# A minibinder against a CEACAM2 sequence

The starting design is a 67-residue minibinder that lays a helix and a strand against its target, carcinoembryonic antigen-related cell adhesion molecule 2 from Percomorphaceae.

Target sequence: MACPTGNLIEGKTSVKLACDANGLVSREWMKDGKPVAPGGRFSFHEGNRVLSISPVDRLDTGGFLCNVSNDISFETTNCSLKVFYGPDRPIIDQTPIGAELEDRVTLRCSADSLPKATYYWRFKHMLISGPVHFIHEMEERHLGKYTCTAQNSVTGLETSEVHKLHGT

Starting design: NAGLSAAEIREDFRILAEILDLSPEQREQLEQRLNELLADDDGPFGALEMVVDDDGNPINVTVSRAQ

Predicted structure:
């Protein structure tokens, strides 16, 4: 079984899986217990010996099985794929939601990403590292636009989301 | 977008120190670090960054140049 090497990046990397066998055989490709059908990102070549994935998707993570059979025997081989992706658009959570002046306010940022994203916040010209930003005692000068940026160095992608901090 | 002066960076540090509730000792230590980064250079600077550890504790500051 010939399997891809290197980092698989969602939406960028295309791969070929090869199911090598001696003699005349039948081949069936399976993913997550289901036959892999031609179409979309999947194409088959050389009598099902080669499965082409163009491009990979996060759902391609896991085992692709090739079942090889003839009249006498049956064997299974596989490739285990790990597809890196993201970060998706960040989600920002404020605590408390209805913040009043003098409250301690927490802004938390998260984004679906593999590997996990690194984060920073921006308020005006100021940067604060990490996914969580605390405001010890909220004042009027702390109100306004906070931007969270999520970064994934493996995919090379960067995504951002804006949160407006209001007073009551 | 001409960037920030050293005075503007120091004001940003003062604001962040209040936001993050720095202890007097932390404020003095990080302000000393900031003074070293700024020296007698009046910029233009890009941004002040407060670097925090995994527990959210401020451990360092950095200053970038304006683009």
């Amino acid at each position: 079984m010939a399997c891809p090497t290197g980092n698989l990046i969602e939406g960028k990397t295309s791969v070929k899986l090869a199911c090598d066998a001696n003699g005349l055989v039948s081949r069936e490709w399976m993913k997550d217990g289901k036959p892999v059908a031609p179409g979309g990102r999947f194409s088959f070549h050389e009598g099902n010996r080669v499965l082409s994935i163009s491009p990979v998707d996060r759902l391609d993570t896991g085992g692709f099985l090739c079942n090889v059979s003839n009249d006498i025997s049956f064997e299974t081989t596989n490739c285990s794929l790990k597809v890196f992706y993201g970060p998706d658009r960040p989600i920002i959570d404020q605590t408390p939601i209805g913040a009043e002046l003098e409250d301690r306010v927490t802004l938390r940022c998260s984004a679906d990403s593999l590997p996990k994203a690194t984060y920073y916040w921006r308020f005006k010209h100021m940067l604060i590292s990490g996914p969580v930003h605390f405001i010890h005692e909220m004042e009027e000068r702390h109100l306004g636009k906070y931007t969270c940026t999520a970064q994934n160095s493996v995919t090379g992608l960067e995504t951002s989301e804006v949160h407006k901090l209001h007073g009551t | 977008n001409a960037g920030l002066s050293a005075a503007e960076i120091r004001e940003d540090f003062r604001i962040l120190a209040e936001i993050l509730d720095l202890s007097p000792e932390q404020r003095e230590q990080l302000e000393q670090r900031l003074n070293e980064l700024l020296a007698d250079d009046d910029g233009p600077f890009g941004a002040l960054e407060m670097v925090v550890d995994d527990d959210g504790n401020p451990i360092n500051v950095t200053v970038s140049r304006a683009q």

Below, residues numbered above 100 are the target's and all others are the binder's. The binder's first helix rests on Met126, Ile128, Ile135 and His142 and forms a salt bridge with Arg141. Its first strand pairs with the target's backbone at Leu127 and Ser129.

All structures and binding outcomes here are computed predictions, and none is measured. Each mutant is compared with the parent sequence, meaning the best design so far.

## The helix and its surroundings

Ile15 touches Met126, and Glu18 pairs with Arg141. Is p.Ile15Phe with p.Glu18Asp predicted to be a better binder, a worse one, or equivalent?

Better, and both replacements enter the parent sequence. Phe15 contacts Phe123, Met126, Arg141 and His142, Asp18 keeps the salt bridge, and Leu20 now meets Phe134. The ring plausibly fills more of the surface, though this mutant cannot separate the two replacements.

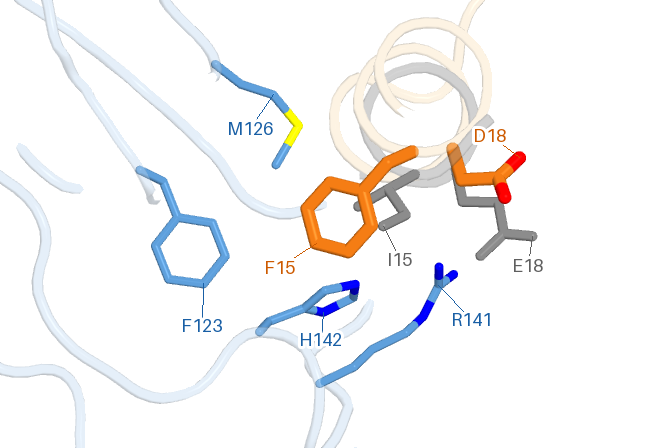
Close-up of p.Ile15Phe and p.Glu18Asp with Phe123, Met126, Arg141 and His142, showing old side chains in gray, new ones in orange and target residues in blue. In every panel, a dashed line is a polar contact in that particular model; some don't hold up in repeat predictions, and the text doesn't count them.

Asp12 hydrogen-bonds to His125 and touches Met126, Leu16 lies against Met126 and Ile128, and Asp21 rests on His136. How does predicted binding respond to p.Asp12Thr, p.Leu16Trp and p.Asp21Ser?

It is severely impaired, and no reliable complex emerges. Tryptophan may be too bulky at 16, but the other replacements could share the blame.

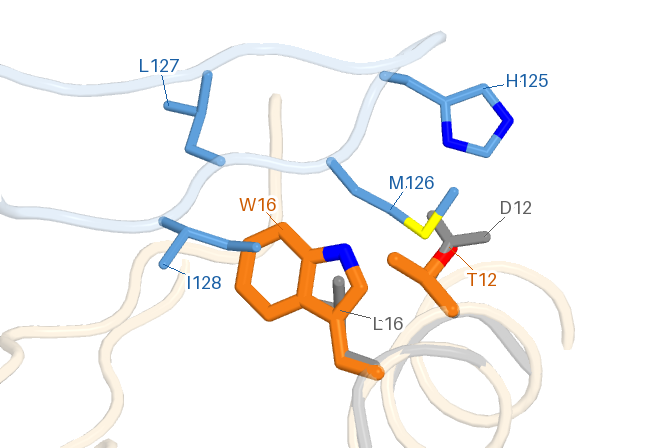
Here p.Leu16Trp and p.Asp12Thr are overlaid on the parent's pose near His125, Met126 and Ile128.

Phe15 spans the patch around Phe123. Ile19 contacts Ile135 and His142 and bonds backbone to backbone with His136, while Val52 touches and bonds to Ser129. What's the predicted verdict on p.Phe15His, p.Ile19Ser and p.Val52His?

Strongly unfavorable, with no trustworthy placement of the binder. Three hydrophobic side chains turn polar at once, probably sacrificing too much packing.

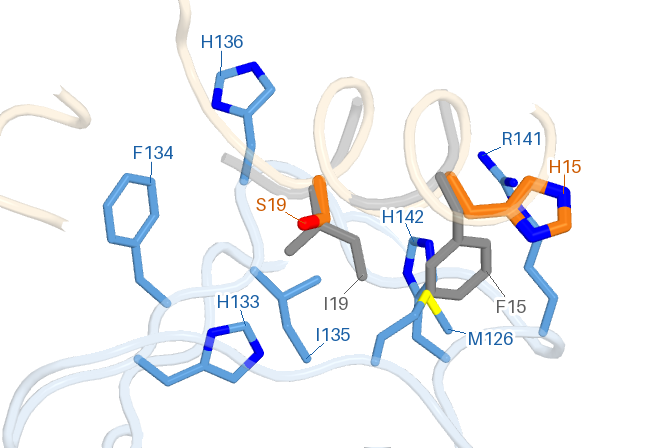
Here p.Ile19Ser and p.Phe15His are overlaid on the parent's pose near Met126, Ile135, Arg141 and His142.

Asp21 rests on His136, while Asn57 has no lasting target contact. Should p.Asp21Gly with p.Asn57Arg bind better, worse, or equivalently?

The prediction is about equivalent, so the parent sequence stays. Gly21 only grazes His136, Leu20 leaves Phe134, and Arg57 finds no steady partner. The lost contacts seem to contribute little.

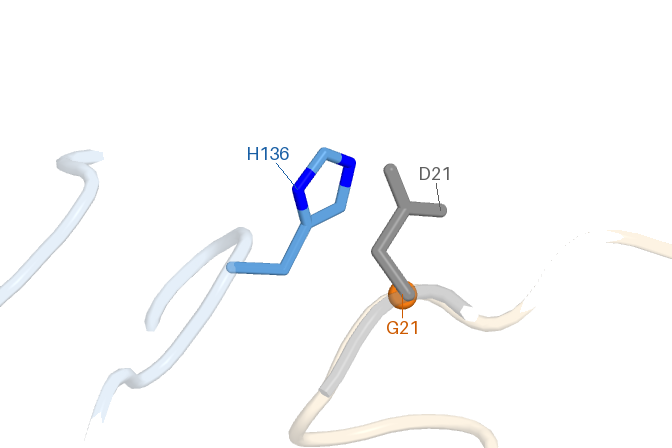
Close-up of p.Asp21Gly beside His136.

What is the expected outcome of p.Asp21Gly alone, removing the side chain that rests on His136?

Essentially unchanged binding is predicted. The same contacts fade, suggesting that the aspartate is dispensable and that Arg57 was masking nothing.

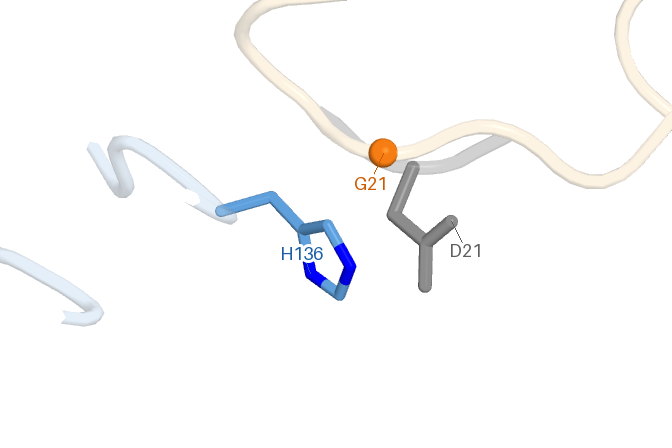
The single replacement p.Asp21Gly is shown with His136.

Phe15 touches Phe123, Met126, Arg141 and His142. What's the verdict on the reversion p.Phe15Ile?

Unfavorable, with far weaker predicted binding. Ile15 reaches only Met126, while Leu20 loses Phe134 and Met50 loses Ile128. This isolates the value of Phe15, whose broad ring probably helps seat the rest of the interface.

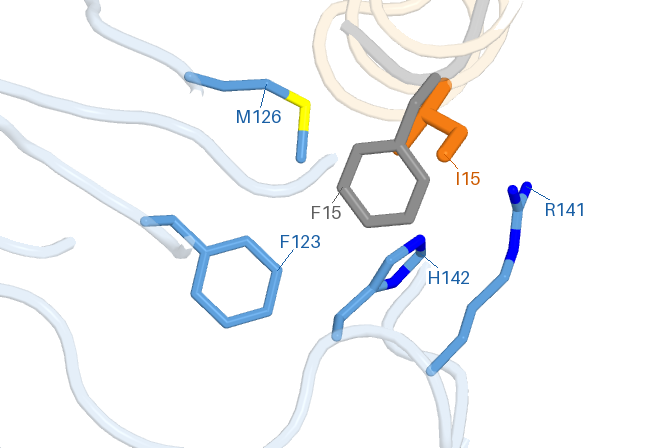
Close-up of p.Phe15Ile with Phe123, Met126, Arg141 and His142.

## Where helix and strand meet the target

Ile19 sits against Ile135 and His142, Leu20 touches Phe134, and Leu48 pairs with the backbone of Leu127. Do p.Ile19Asp, p.Leu20Pro and p.Leu48Lys give a better, worse, or equivalent predicted binder?

A far worse one, without a credible bound arrangement. Charges replace two hydrophobic residues, and proline lacks the backbone NH that a helix uses. Any of these could be responsible.

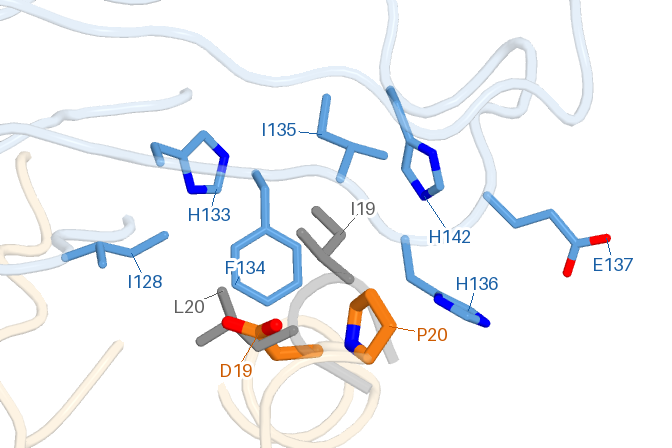
Here p.Ile19Asp and p.Leu20Pro are overlaid on the parent's pose near Phe134, Ile135, His136 and His142.

Leu48 bonds to Leu127 through its backbone, and Glu49 leans on the same residue. How would you characterise binding after p.Leu48Val and p.Glu49Arg?

The model predicts heavily impaired binding. Both contacts survive, although Met50 loses Ile128. The contacts do not readily explain so large a drop.

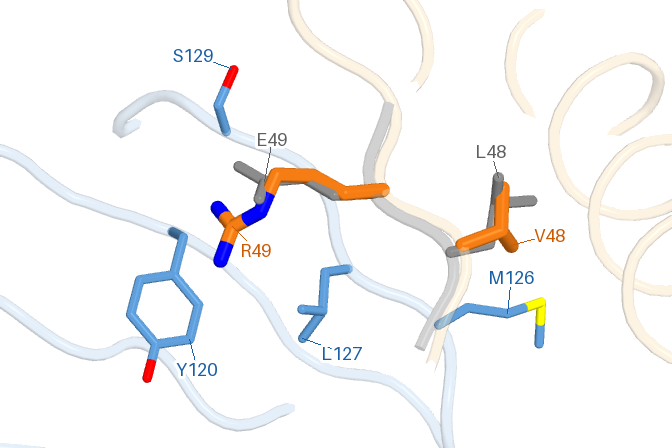
Close-up of p.Leu48Val and p.Glu49Arg with Tyr120, Met126, Leu127 and Ser129.

Leu16 contacts Met126 and Ile128, Leu20 contacts Phe134, and Asp21 contacts His136. What's the verdict on p.Leu16Met, p.Leu20Asn and p.Asp21Leu?

Predicted binding is far weaker, and the binder finds no dependable position. Asparagine is polar and a poor helix former, making position 20 a plausible but unproven cause.

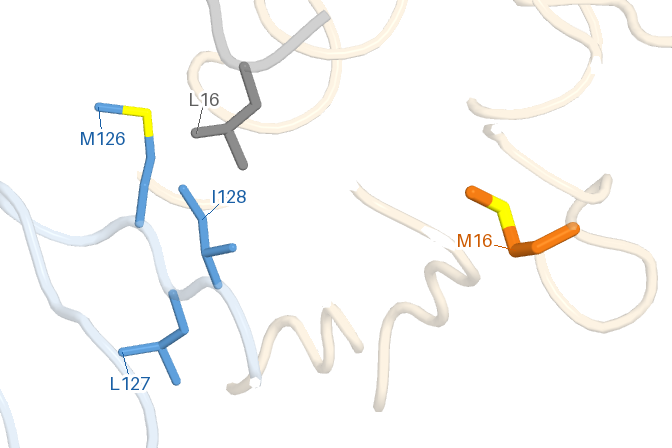
Here p.Leu16Met is overlaid on the parent's pose near Met126, Leu127 and Ile128.

Take the same Leu16, Leu20 and Asp21, with the same partners. Are p.Leu16Ile, p.Leu20Trp and p.Asp21Gln expected to make a better, worse, or equivalent binder?

Better in the prediction, and all three join the parent sequence. Ile16 keeps Met126 and Ile128. Trp20 lies against Ile128, His133 and Phe134, with hydrogen bonds to His133 and the Phe134 backbone, and Gln21 touches and hydrogen-bonds to His136. Tryptophan's large ring and polar NH seem suited to this mixed surface, though its contribution is not isolated.

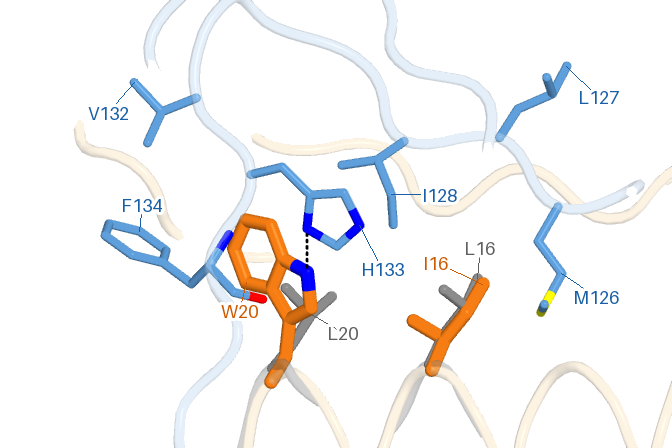
Close-up of p.Leu20Trp and p.Leu16Ile with Met126, Ile128, His133 and Phe134.

## The histidine-rich patch

Ile19 contacts Ile135 and His142 and bonds to the His136 backbone, while Val51 just brushes Ser129. What happens to predicted binding with p.Ile19Leu and p.Val51Ala?

It is greatly impaired. Leu19 keeps the packing but loses the backbone bond, Trp20 loses its bond to the Phe134 backbone, and Ala51 still only brushes Ser129. Leucine's different branching may shift the helix end, although Ala51 could also matter.

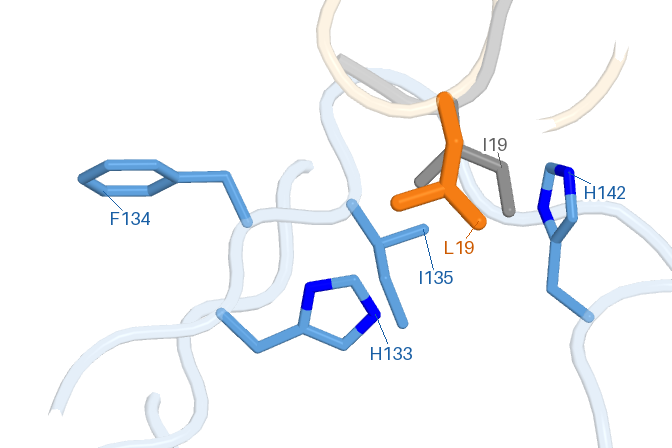
Close-up of p.Ile19Leu with His133, Phe134, Ile135 and His142.

Ile19 again starts against Ile135, His136 and His142. What's the verdict on p.Ile19Thr?

Favorable, with stronger predicted binding, so Thr19 enters the parent sequence. It retains the packing and backbone bond and adds a hydrogen bond to His142. Threonine branches at the beta carbon like isoleucine, which probably preserves the fit while supplying a hydroxyl. Serine, aspartate and leucine lack that branch, though none was tested alone.

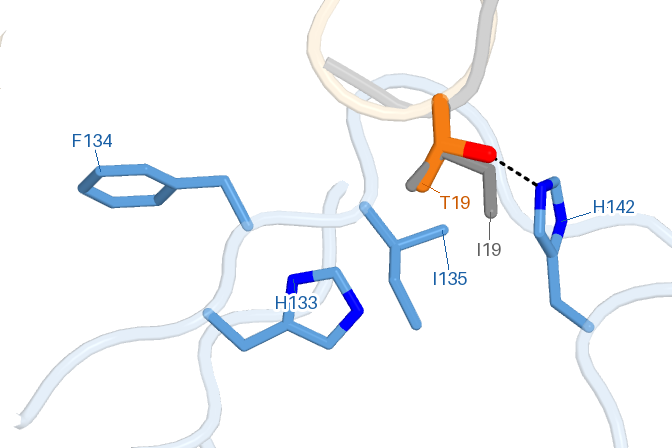
Close-up of p.Ile19Thr with His133, Phe134, Ile135 and His142.

Ile16 now touches only Met126. Is p.Ile16Leu modelled as a better, worse, or equivalent binder?

About equivalent, and Ile16 stays. Leu16 also reaches Ile128, and Trp20 gains a backbone hydrogen bond to His136 while Gln21 loses its bond there. Either medium-sized aliphatic side chain appears adequate.

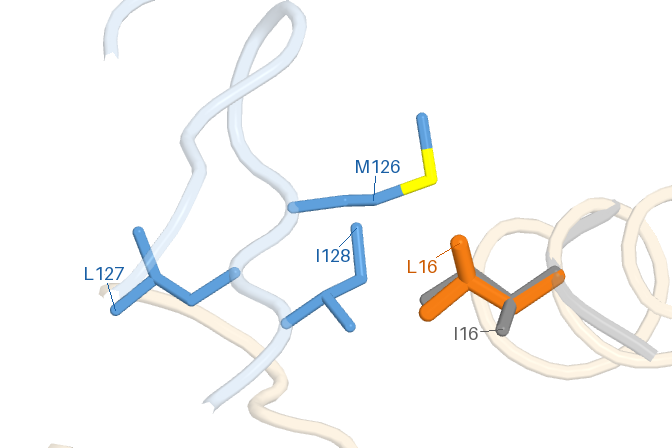
Close-up of p.Ile16Leu with Met126, Leu127 and Ile128.

## The paired strands and nearby positions

Ile16 touches Met126, Glu49 touches Leu127, and Val52 bonds to Ser129 through its backbone. What outcome do you expect from p.Ile16Leu, p.Glu49Phe and p.Val52Leu?

Predicted binding is roughly unchanged. Phe49 covers Tyr120, Leu127, Ile128 and Ser129, Leu52 adds packing against Ile128 and Ser129, and Leu16 reaches Ile128. Backbone hydrogen bonds appear from Thr19 to His136 and Leu48 to His125, but Asp12, Trp20 and Gln21 lose bonds to His125, Phe134 and His136, respectively. Gains and losses may cancel.

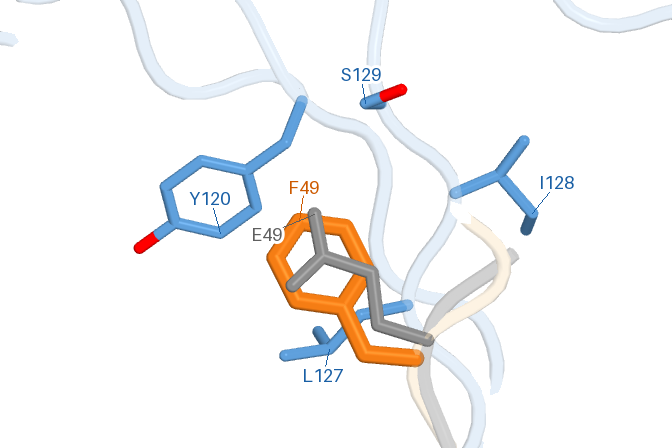
Close-up of p.Glu49Phe with Tyr120, Leu127, Ile128 and Ser129.

Asp12 bonds to His125 and touches Met126, while Leu48 and Glu49 engage Leu127. What's the predicted verdict on p.Asp12Met, p.Leu48Asn and p.Glu49Gly?

Very unfavorable, with no convincing complex. Asparagine and glycine are poor strand formers and may undo the pairing, while methionine cannot reproduce the aspartate's hydrogen bond.

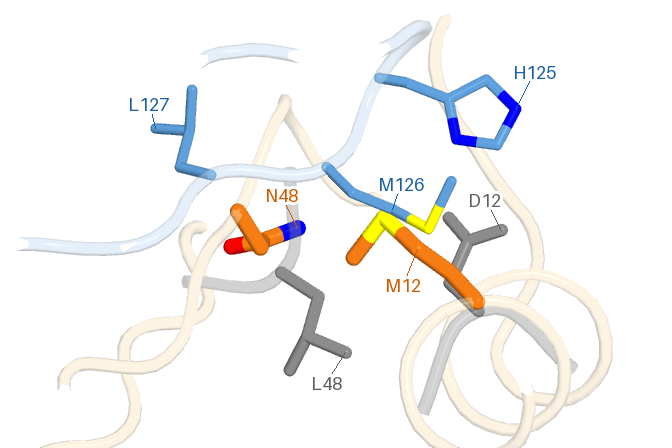
Here p.Asp12Met and p.Leu48Asn are overlaid on the parent's pose near His125, Met126 and Leu127.

Asp41 sits in a loop without steady target contact, and Val52 bonds to Ser129. Should p.Asp41Gln with p.Val52Leu bind better, worse, or equivalently?

Worse, according to the prediction. Gln41 gains no lasting partner, while Leu52 keeps the bond and adds packing against Ile128 and Ser129. These contacts leave the decline unexplained.

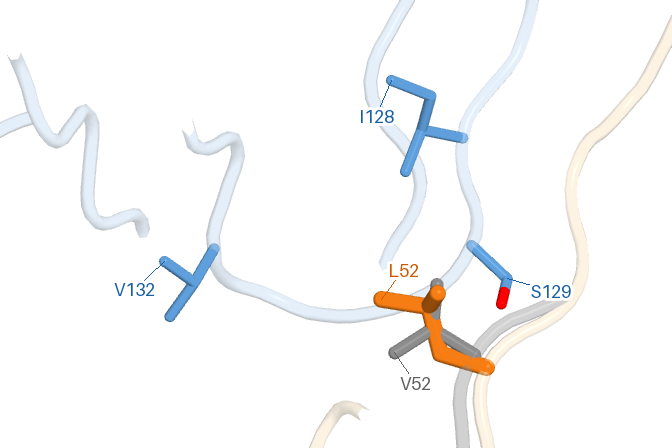
Close-up of p.Val52Leu with Ile128, Ser129 and Val132.

Glu49 leans on Leu127. How does predicted binding respond to p.Glu49Phe alone?

It is largely unchanged, and Glu49 stays. Phe49 spreads over Tyr120, Leu127, Ile128 and Ser129, and Leu48 gains a backbone bond with His125. Extra coverage here apparently buys little.

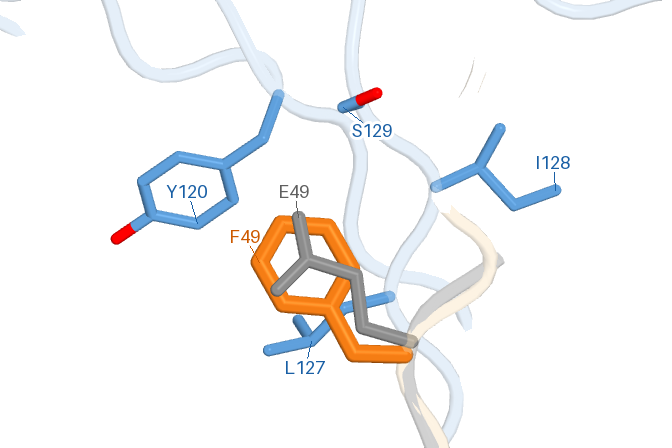
The single replacement p.Glu49Phe is shown with Tyr120, Leu127, Ile128 and Ser129.

Glu49 touches Leu127, and Val52 bonds to Ser129. What's the verdict on p.Glu49Asn with p.Val52Leu?

Unfavorable, with weaker predicted binding. Asn49 keeps Leu127 and hydrogen-bonds to Ser129, including its backbone. Leu52 touches Ile128 and pairs with the Ser129 backbone, and Val51 now rests on Ser129. The added contacts do not explain the loss. Leu52 appears in two weaker mutants but also in an equivalent one, so its role remains uncertain.

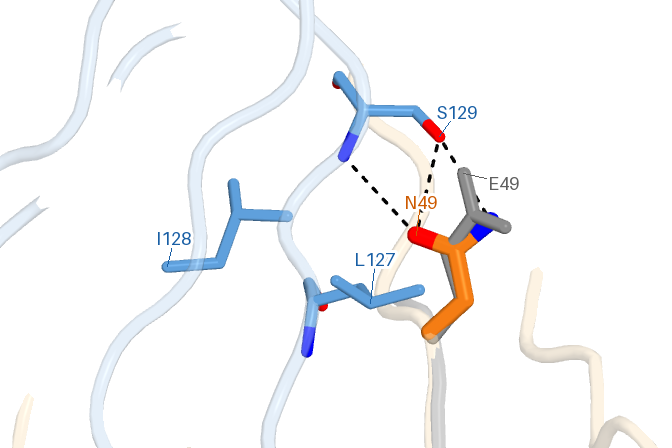
Close-up of p.Glu49Asn with Leu127, Ile128 and Ser129.

## What the target wants

The best design carries p.Ile15Phe, p.Leu16Ile, p.Glu18Asp, p.Ile19Thr, p.Leu20Trp and p.Asp21Gln. It has a confidently modelled interface and is predicted to bind far better than the start.

Final design: NAGLSAAEIREDFRFIADTWQLSPEQREQLEQRLNELLADDDGPFGALEMVVDDDGNPINVTVSRAQ

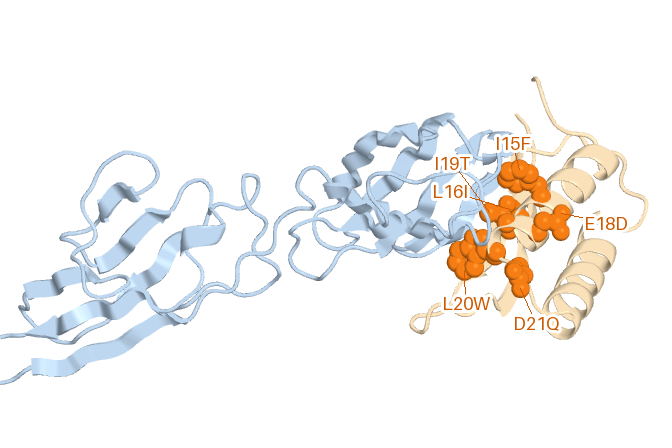
The whole final complex shows the target in pale blue, the binder in pale orange and side chains that differ from the start as orange spheres.

The predictions favor a helix with phenylalanine at 15, spanning Phe123, Met126, Arg141 and His142, and threonine at 19, fitting against Ile135 while bonding to His142. Single replacements support both choices. Tryptophan at 20, against Ile128, His133 and Phe134, is favored as part of a group. Position 16 accepts isoleucine or leucine against Met126. The best design also keeps acidic residues at 12 and 18, facing His125 and Arg141, and glutamine at 21 beside His136.

Along the strand, the predictions favor preserving the backbone pairing of Leu48, Met50 and Val52 with Leu127 and Ser129, with glutamate or phenylalanine at 49. They argue against returning to isoleucine at 15. With less certainty, since these replacements came in groups, they also argue against tryptophan at 16, side chains without a beta branch at 19, proline or asparagine at 20, and replacing Leu48. Added contacts along the strand do not by themselves improve predicted binding.